The target was a DUF4136 domain-containing protein from Thalassobacter, possibly a single domain of it. Its site combined helical, strand and loop surfaces, and the binder was an antibody Fv. All structures and binding effects described here came from computation and were not measured at the bench.

Target sequence: MGVFRKTLTILAVLFVSACASEDPLIYQQPDMGSFQMKWNIVVADNARLVPPSRSATPAEWQDVLGAEIDRRFSGYAGGRDFHIAVNVDGYALAPPGIPVLLAPKSILVLSANVWDDAEARKLHAEPERITVFEGANATTIIGSGFTKTKEEQMRALSRNAARAIQNWILTNPEWLALPPLPAAQTSEVEAQLE

Starting Fv: VH: QVQLKESGPGLVAPSQSLSITCTVSGFSLTRYNVNWIRQPPGKGLEWLGMIYRSGTVDYNSALKSRLSITKDNSKSQVFLKMNSLQTDDTARYYCARWGPRGNPKKRRSYWGQGTLVTVSA VL: DIQMTQTTSSLSASLGDRVTISCRASHDEDDSLNWYQQKPDGTLKLLIYYASNLASGVPSRFSGSGSGTDYSLTISNLEQEDVATYFCQQEDDGIYTFGGGTKLEIK

A model of the two together, with the target as the first chain:
Amino acid sequence: MGVFRKTLTILAVLFVSACASEDPLIYQQPDMGSFQMKWNIVVADNARLVPPSRSATPAEWQDVLGAEIDRRFSGYAGGRDFHIAVNVDGYALAPPGIPVLLAPKSILVLSANVWDDAEARKLHAEPERITVFEGANATTIIGSGFTKTKEEQMRALSRNAARAIQNWILTNPEWLALPPLPAAQTSEVEAQLE
Amino acid sequence: QVQLKESGPGLVAPSQSLSITCTVSGFSLTRYNVNWIRQPPGKGLEWLGMIYRSGTVDYNSALKSRLSITKDNSKSQVFLKMNSLQTDDTARYYCARWGPRGNPKKRRSYWGQGTLVTVSA
Amino acid sequence: DIQMTQTTSSLSASLGDRVTISCRASHDEDDSLNWYQQKPDGTLKLLIYYASNLASGVPSRFSGSGSGTDYSLTISNLEQEDVATYFCQQEDDGIYTFGGGTKLEIK
């Protein structure tokens, strides 16, 4: 059973590749050079609900998407601080009671920005618009709204969003090649500023 | 000089709750995630959960209903609470900071010495 | 959750031997596999990360290999200080799992 789930995950990664890009998703923990995340900011105050959809509050999106960004990025310690700032632009969470063959897809649309902390500047001119789906493969949706809670749907979308953000960052290798700061100084400076 | 040190009760009666404190030094809990691991005597390692720098927590799914991991960033302390203890919860309990992801040239993980907790009547 | 299997729980070898310890994952998490050493006094140390990279301060006689679901830790030219228990570990979506461990002893 686990082997089939990993195979399906690999296929779902290939679907996300149409939205993200390169092989880094296959390795799950790609090298990110000097990257480490300092601030993780999610804003959802103006998210547009697209009917038919379960409803989610801005705080729920902040919690769930923020957690998935933490899960994906907080383990990198490349020595240079970056910020990830995300605005949730819109979403649809497939409601319960829709048959598997007719189920609408859950969708999350967000605008992502990456900042270099040392230079206090955004690394790109325009926000990156990212659209993700719940990760059902293109051939068959195995579950329905009956089998997934709102929280499970939000987590699946948020996991795919964090992956897409990572793939976008990886397509900008010059950001990851920026020089690291002295590791001992970074830790002590942050502690002193708090 | 990254260090982690566990402090726990030593002996706990069945059905009671366990509380262990991990005191860290040499790094900030606002920048790094901390893990809890246990090892029953003569057995292997079992990951219990991880608290992220943000305060988000991932738990071992089999133990999630009995576990609570919290922290106090200003005191450099991470707390493990486990309810409804049984004798098979007897173990050495560790806190640890994993080595960073990616391919950094000098990856290292840091572990505490662990604290033995015996669950016995 | 991912399961990690180390089928050999105990292994004896002579000084100078080349020793191989195996680990099998229930899922293909690619190269996210780590190896840890636990000395008899309980001290834990990262040896290998991402299947094949040496951690800081680890002697070059240690090496890791494998991909997909099958991984190996190799110790060339076994030394007395290598007496320890060796654990594989993998991460899947924020969840960490250790193998059961392989205890290595010198004959």
């Amino acid at each position: 059973m686990g082997v089939f789930r990993k195979t399906l995950t690999i296929l779902a990664v290939l679907f996300v590749s149409a939205c993200a890009s390169e092989d880094p998703l296959i390795y799950q923990q790609p090298d990110m050079g000097s990257f480490q995340m300092k601030w993780n900011i999610v804003v959802a105050d103006n998210a547009r609900l697209v009917p038919p959809s379960r409803s989610a509050t801005p705080a729920e999106w902040q919690d769930v998407l923020g957690a998935e960004i933490d899960r994906r990025f907080s383990g990198y310690a490349g020595g240079r601080d970056f910020h990830i700032a995300v605005n949730v632009d819109g979403y649809a969470l497939a409601p319960p009671g829709i048959p598997v063959l007719l189920a609408p897809k859950s969708i999350l649309v967000l605008s992502a920005n990456v900042w270099d902390d040392a230079e206090a500047r955004k690394l790109h001119a325009e926000p990156e618009r990212i659209t993700v789906f719940e990760g059902a493969n293109a051939t068959t949706i195995i579950g329905s709204g009956f089998t997934k809670t709102k929280e499970e749907q939000m987590r699946a979308l948020s996991r795919n969003a964090a992956r897409a953000i990572q793939n976008w960052i990886l397509t900008n290798p010059e950001w990851l090649a920026l020089p690291p700061l002295p590791a001992a100084q970074t830790s002590e400076v942050e502690a002193q500023l708090e | 000089q990254v260090q982690l040190k566990e402090s726990g009760p030593g002996l706990v009666a069945p059905s009671q709750s366990l509380s262990i404190t991990c005191t860290v030094s040499g790094f900030s809990l606002t920048r790094y995630n901390v893990n809890w691991i246990r090892q029953p005597p003569g057995k292997g390692l079992e990951w219990l959960g991880m608290i992220y720098r943000s305060g988000t927590v991932d738990y071992n799914s089999a133990l999630k209903s009995r576990l609570s991991i919290t922290k106090d960033n200003s005191k450099s302390q991470v707390f493990l609470k486990m309810n409804s203890l049984q004798t098979d919860d007897t173990a050495r309990y560790y806190c640890a900071r994993w080595g960073p992801r990616g391919n950094p040239k000098k990856r290292r993980s840091y572990w505490g010495q662990g604290t033995l907790v015996t669950v016995s009547a | 959750d991912i399961q990690m299997t180390q089928t050999t729980s105990s292994l004896s070898a002579s000084l100078g031997d080349r020793v191989t310890i195996s680990c099998r994952a229930s899922h293909d998490e690619d190269d996210s596999l780590n190896w840890y050493q636990q000395k008899p006094d309980g001290t834990l140390k990262l040896l290998i990360y991402y299947a094949s990279n040496l951690a800081s301060g680890v002697p070059s006689r240690f090496s890791g290999s494998g991909s997909g679901t099958d991984y190996s830790l190799t110790i060339s030219n076994l030394e007395q200080e290598d007496v320890a228990t060796y654990f594989c570990q993998q991460e899947d979506d924020g969840i960490y799992t250790f193998g059961g461990g392989t205890k290595l002893e010198i004959k």

Residues were numbered sequentially along each chain. Binder residues carry the label VH or VL, and unlabelled residues belong to the target. In the starting model, VH CDR-H2 lay against the helix bearing Ala67, Asp70 and Arg71 and reached Met37. CDR-H3 met the Ser74–Ala77 loop, while VL contacted Gln29, Arg155 and Arg159. Each variant was built from and compared with the incumbent, the best design up to that point.

## Variant 1

VH Pro100Phe and VH Gly102Ser were made together in CDR-H3. The proline had rested against Ala77, and the glycine had grazed Gln29, Pro30, Asp31 and Tyr76. The variant was predicted to bind far worse and yielded no reliable pose. Either added side chain may have crowded the loop, but their effects could not be separated.

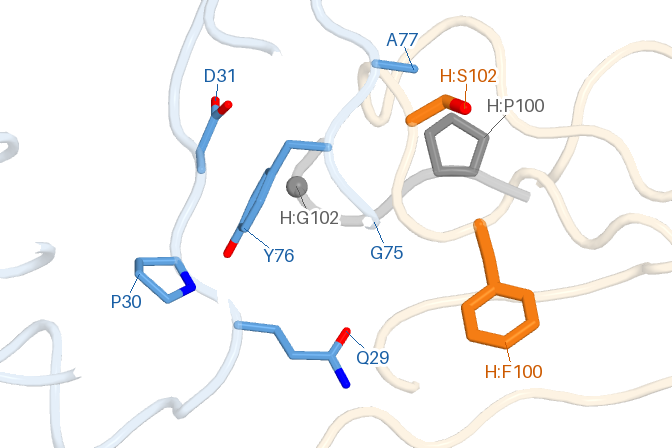
VH Pro100Phe and Gly102Ser are overlaid on the earlier pose near Gln29 and Ala77, with old side chains gray, new ones orange and target residues blue. Dashes in these pictures mark polar contacts in a single prediction; the text follows the consensus of the predictions, so the two can differ.

## Variant 2

VH Arg53Trp replaced a CDR-H2 arginine that hydrogen-bonded to the backbone of Met37 and Lys38 and lay against Met37 and Ser74. The modelled interface deteriorated sharply, and the Fv could not be placed with confidence. A rigid indole probably suited this space less well than a flexible polar chain.

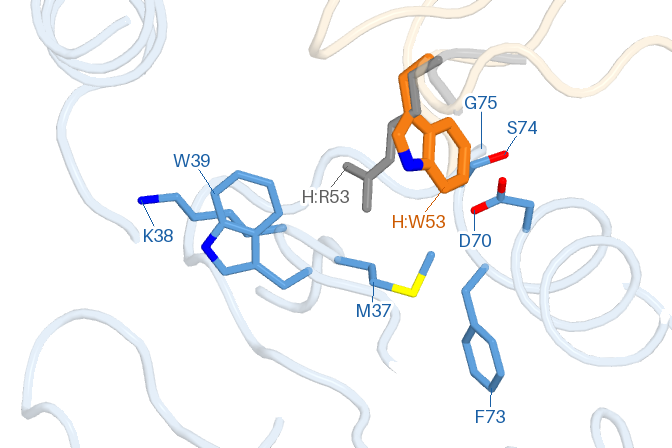
VH Arg53Trp is overlaid on the earlier pose beside Met37, Lys38 and Ser74.

## Variant 3

VH Arg53Val put a short, branched residue in place of the same link to Met37, Lys38 and Ser74. By the model, this variant was much less likely to bind. The pose moved and the valine found no stable partner, suggesting that nothing in this background compensated for the lost hydrogen bonds.

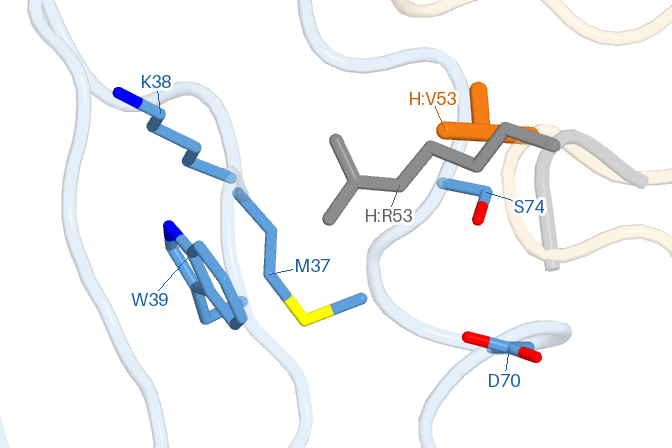
VH Arg53Val is shown with Met37, Lys38, Asp70 and Ser74.

## Variant 4

VH Arg53Met, VH Gly102Lys and VL Asp30Trp were combined. The arginine had bonded to the Met37–Lys38 backbone, the glycine had skimmed Gln29–Asp31 and Tyr76, and the aspartate had lacked a lasting contact. The modelled interaction became far weaker, with no dependable pose. Methionine could not donate the arginine's hydrogen bonds, although the bulk added elsewhere may also have mattered.

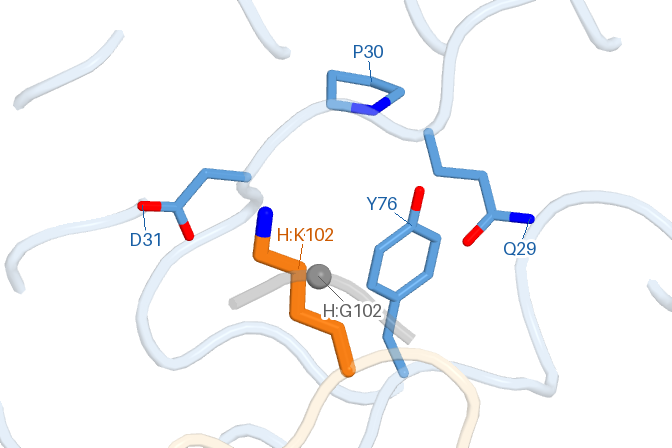
VH Gly102Lys is shown with Gln29, Pro30, Asp31 and Tyr76.

## Variant 5

The swaps were VH Gly26Ala, VH Arg31Glu and VH Asn103Arg. The original arginine had formed a salt bridge with Asp81, while the glycine and asparagine had only brushed Ser187 and Asp31, respectively. The set was predicted to be highly damaging, and its placement was uncertain. Charge reversal opposite Asp81 was a plausible cause, though it was not tested alone.

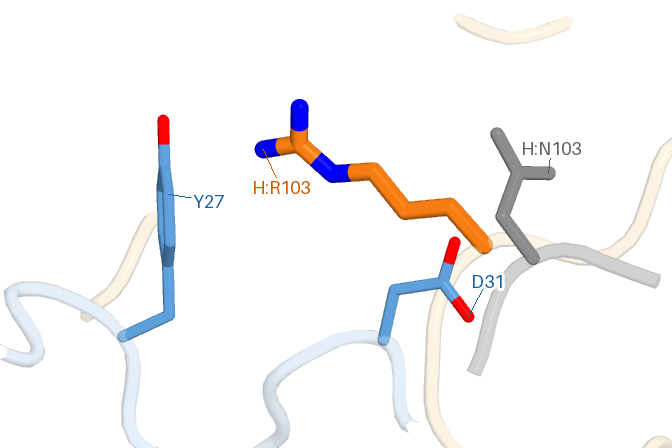
VH Asn103Arg is shown with Tyr27 and Asp31.

## Variant 6

VH Arg108Glu reversed a CDR-H3 charge that had no persistent target contact. The variant was predicted to bind worse. The pose shifted, but the glutamate also stayed unengaged, so direct contacts did not explain the loss.

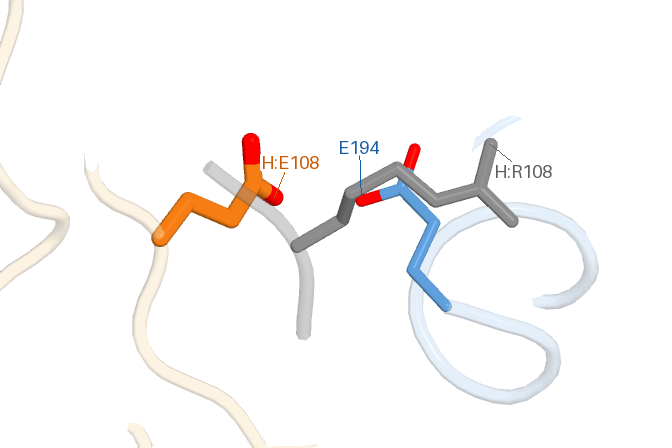
VH Arg108Glu is shown with Glu194.

## Variant 7

VH Asp58Trp, VH Arg101Gln and VL Glu91Ser each altered a contact residue. The aspartate had paired with Arg71, and the glutamate had hydrogen-bonded to Gln29. The arginine had lain against Gln29, Gly75 and Tyr76 and bonded to the backbone of Arg71, Arg72 and Gly75. Binding became much less likely in the model, and no credible pose emerged. Disturbing several polar anchors at once was probably too costly, but their individual shares remained unknown.

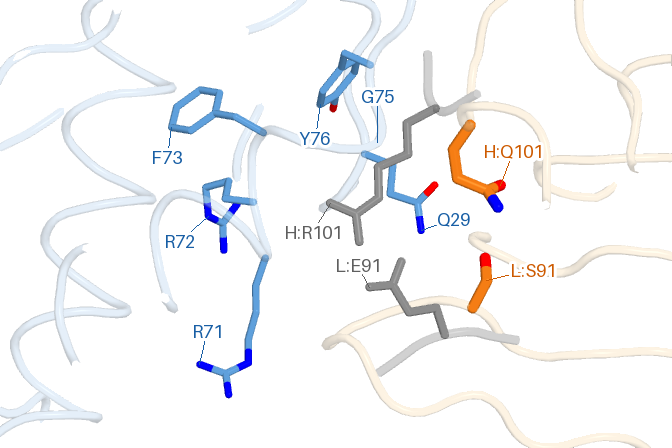
VH Arg101Gln and VL Glu91Ser are overlaid on the earlier pose near Gln29, Arg71, Arg72 and Gly75.

## Variant 8

VH Pro104Ser exchanged a CDR-H3 proline that had no steady hold on the target. The modelled interface improved, and this variant became the incumbent. The serine made no stable contact either, and in the shifted pose VH Asp58 lost its packing against Arg71. The contacts left the gain unexplained; removing the proline ring may have let the loop settle differently.

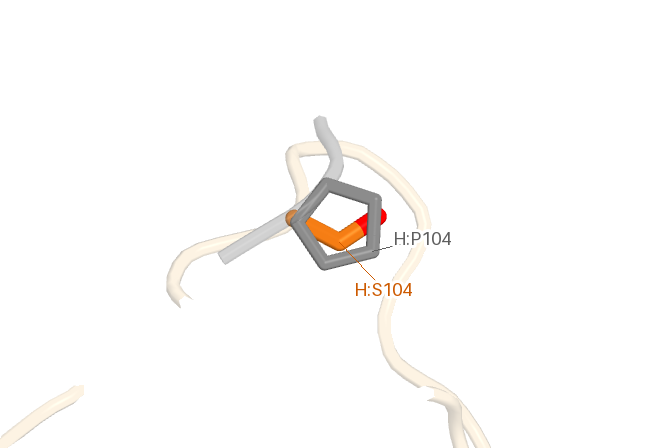
VH Pro104Ser is shown, with no target residue near enough to draw.

## Variant 9

VH Pro100Trp enlarged a residue that now only grazed Gly75 and Ala77. The swap was predicted to be severely damaging. The tryptophan packed against Gln29 and Gly75 and made a main-chain hydrogen bond with Gly75. As the pose moved, however, VH Arg101 lost its bonds to the Arg72 and Gly75 backbone, and VH Arg31 lost the incumbent's salt bridge to Glu190. The large ring apparently gained contacts at its neighbor's expense.

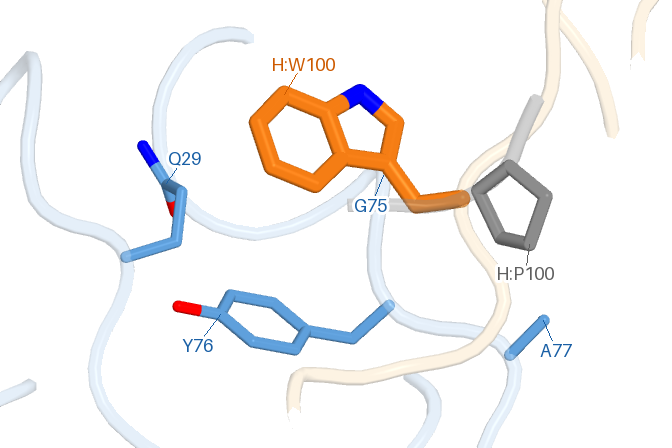
VH Pro100Trp is shown with Gln29, Gly75, Tyr76 and Ala77.

## Variant 10

VH Arg53Lys was paired with VL Asp93Gly. In the incumbent, the arginine contacted Met37, Lys38 and Ser74 and formed a salt bridge with Asp70, while the aspartate paired with Arg159. The swaps were predicted to be tolerated, without a gain, and were not kept. The lysine retained the Met37 backbone bond and Ser74 packing, and the glycine backbone bonded to Arg155. In the adjusted pose, VH Thr56 also bonded to Asp70. These new bonds may have offset the lost salt bridges.

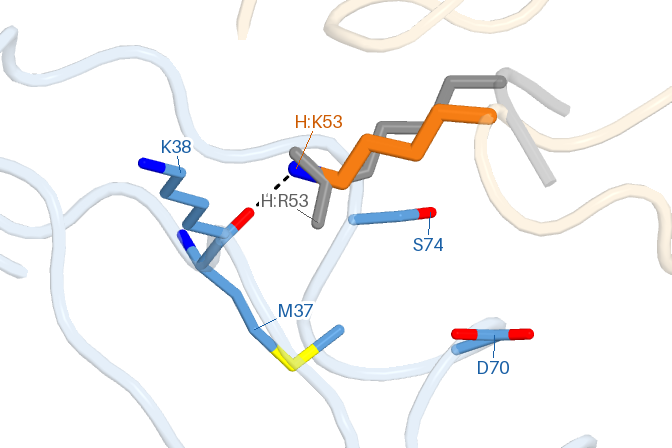
VH Arg53Lys is shown with Met37, Lys38, Asp70 and Ser74.

## Variant 11

VH Arg31His, VH Tyr52Asn and VL Asp92Val were introduced together. The arginine had paired with Asp81 and Glu190, the tyrosine had covered Asp70 and Arg71, and the aspartate had lightly contacted Tyr27. The modelled interaction weakened greatly, leaving no trustworthy pose. Loss of the positive charge, the aromatic packing or both may have been responsible.

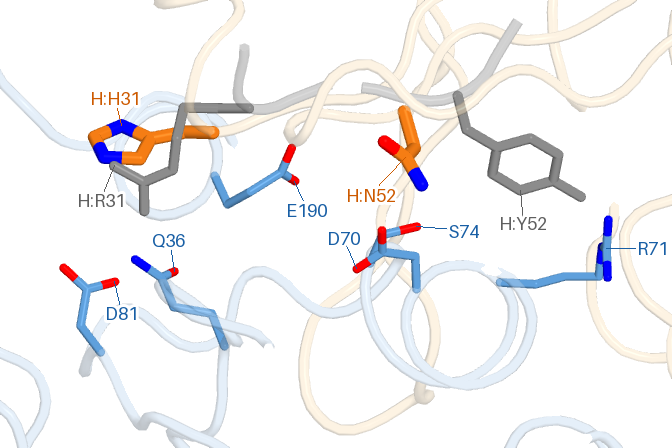
VH Arg31His and Tyr52Asn are shown with Asp70, Arg71, Asp81 and Glu190.

## Variant 12

VH Arg53Gln removed the charge from the residue that touched Met37, Lys38, Asp70 and Ser74. Predicted binding was essentially unchanged, and the incumbent stayed. The glutamine bonded to the Met37 and Gly75 backbone and packed against Ser74. With a shift in pose, VH Thr56 bonded to Asp70 and VH Arg101 engaged Ser74, while VH Arg31 released Glu190. A neutral hydrogen-bond donor thus seemed sufficient here.

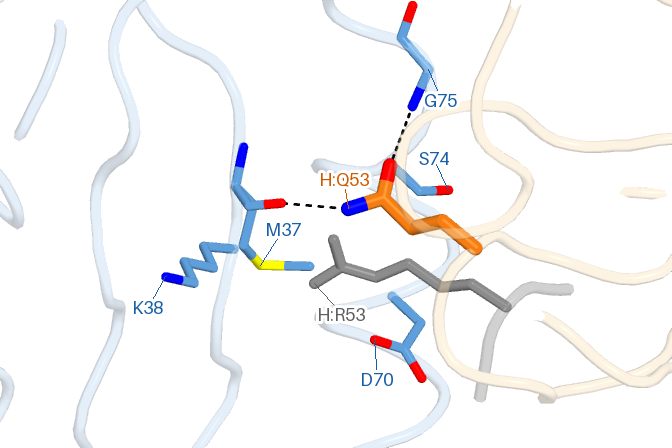
VH Arg53Gln is shown with Met37, Ser74 and Gly75.

## Variant 13

VH Ser54Leu was combined with VH Arg107Lys. The serine had packed against and hydrogen-bonded to Asp70, whereas the arginine had no regular partner. The variant was predicted to bind better and became the incumbent. The leucine lay against Asp70, and the lysine remained free. In the new pose, the backbones of VH Gly55 and VH Thr56 bonded to Asp70, and VH Tyr52 reached Ser74. VH Asn33 lost its Ser74 bond, and VH Arg53 lost its Met37 packing and Asp70 salt bridge. Reseating CDR-H2 around Asp70 probably helped, although neither swap was isolated.

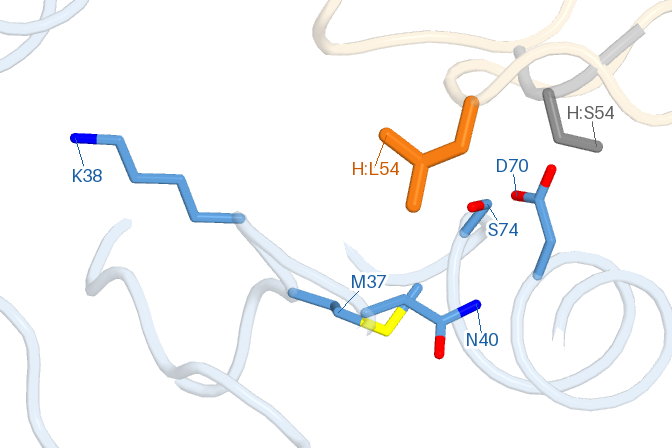
VH Ser54Leu is shown with Met37, Asn40, Asp70 and Ser74.

## Variant 14

VH Arg53Val, VH Pro100Ala and VH Arg108Glu were made together. VH Arg53 had still bonded to the Met37 backbone and touched Ser74, the proline had rested on Ala77, and VH Arg108 had no stable contact. The combination was predicted to be advantageous and replaced the incumbent.

The valine packed against Ser74 and bonded to it through its own backbone, the alanine grazed Gly75 and Ala77, and the glutamate stayed unengaged. The pose shifted, bringing VH Leu54 onto Trp39 and Asn40 and VH Arg31 onto Gln36, while VL Glu91 lost its Gln29 bond. The valine and glutamate swaps had each been predicted to be damaging alone in the starting design, so context evidently mattered. With the leucine present, a shorter neighbor may have allowed closer packing, but no single swap could be credited.

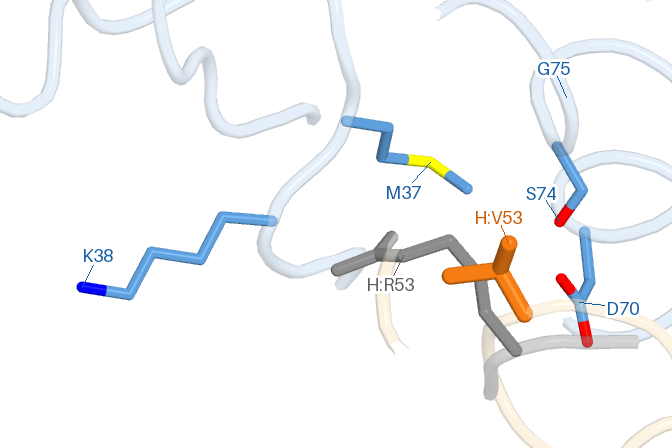
VH Arg53Val is shown with Met37, Asp70, Ser74 and Gly75.

## Final design and target preferences

Variant 14 was the best overall, with a confidently modelled interface and far better predicted binding than the start. It carried VH Arg53Val, Ser54Leu, Pro100Ala, Pro104Ser, Arg107Lys and Arg108Glu, with VL unchanged.

Final Fv: VH: QVQLKESGPGLVAPSQSLSITCTVSGFSLTRYNVNWIRQPPGKGLEWLGMIYVLGTVDYNSALKSRLSITKDNSKSQVFLKMNSLQTDDTARYYCARWGARGNSKKKESYWGQGTLVTVSA VL: DIQMTQTTSSLSASLGDRVTISCRASHDEDDSLNWYQQKPDGTLKLLIYYASNLASGVPSRFSGSGSGTDYSLTISNLEQEDVATYFCQQEDDGIYTFGGGTKLEIK

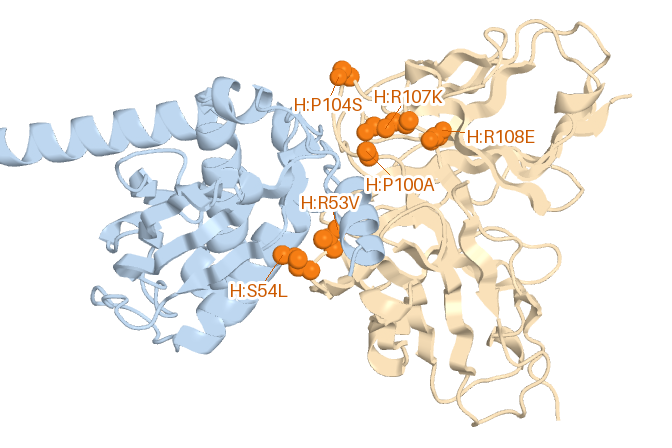
The final complex is shown with the target pale blue, the binder pale orange and side chains differing from the start as orange spheres.

The predictions favored a CDR-H2 seated around Asp70. There, aromatic VH Tyr52 covered Asp70, Arg71 and Ser74, the backbone of VH 54–56 bonded to Asp70, and hydrophobic VH Leu54 packed against Met37, Trp39 and Asn40. VH 53 accepted a flexible hydrogen-bond donor, and valine was favored only in the remodelled background.

In CDR-H3, the favored pattern was a compact residue at VH 100 beside VH Arg101, which gripped the target backbone between Arg71 and Gly75. Polar VH Asn103, Ser104 and Lys107, together with VL Tyr50, engaged Gln29 or Asp31 in the final model. Complementary charges were retained, with VH Arg31 facing Asp81, VH Asp58 facing Arg71, and VL Asp93 facing Arg155 and Arg159, although the last appeared replaceable.

The predictions argued against large aromatics at VH 53 or 100. Less conclusively, since these changes were tested only in combination, they also disfavored enlarging VH Gly102 or replacing VH Arg31, Tyr52, Asp58 or Arg101.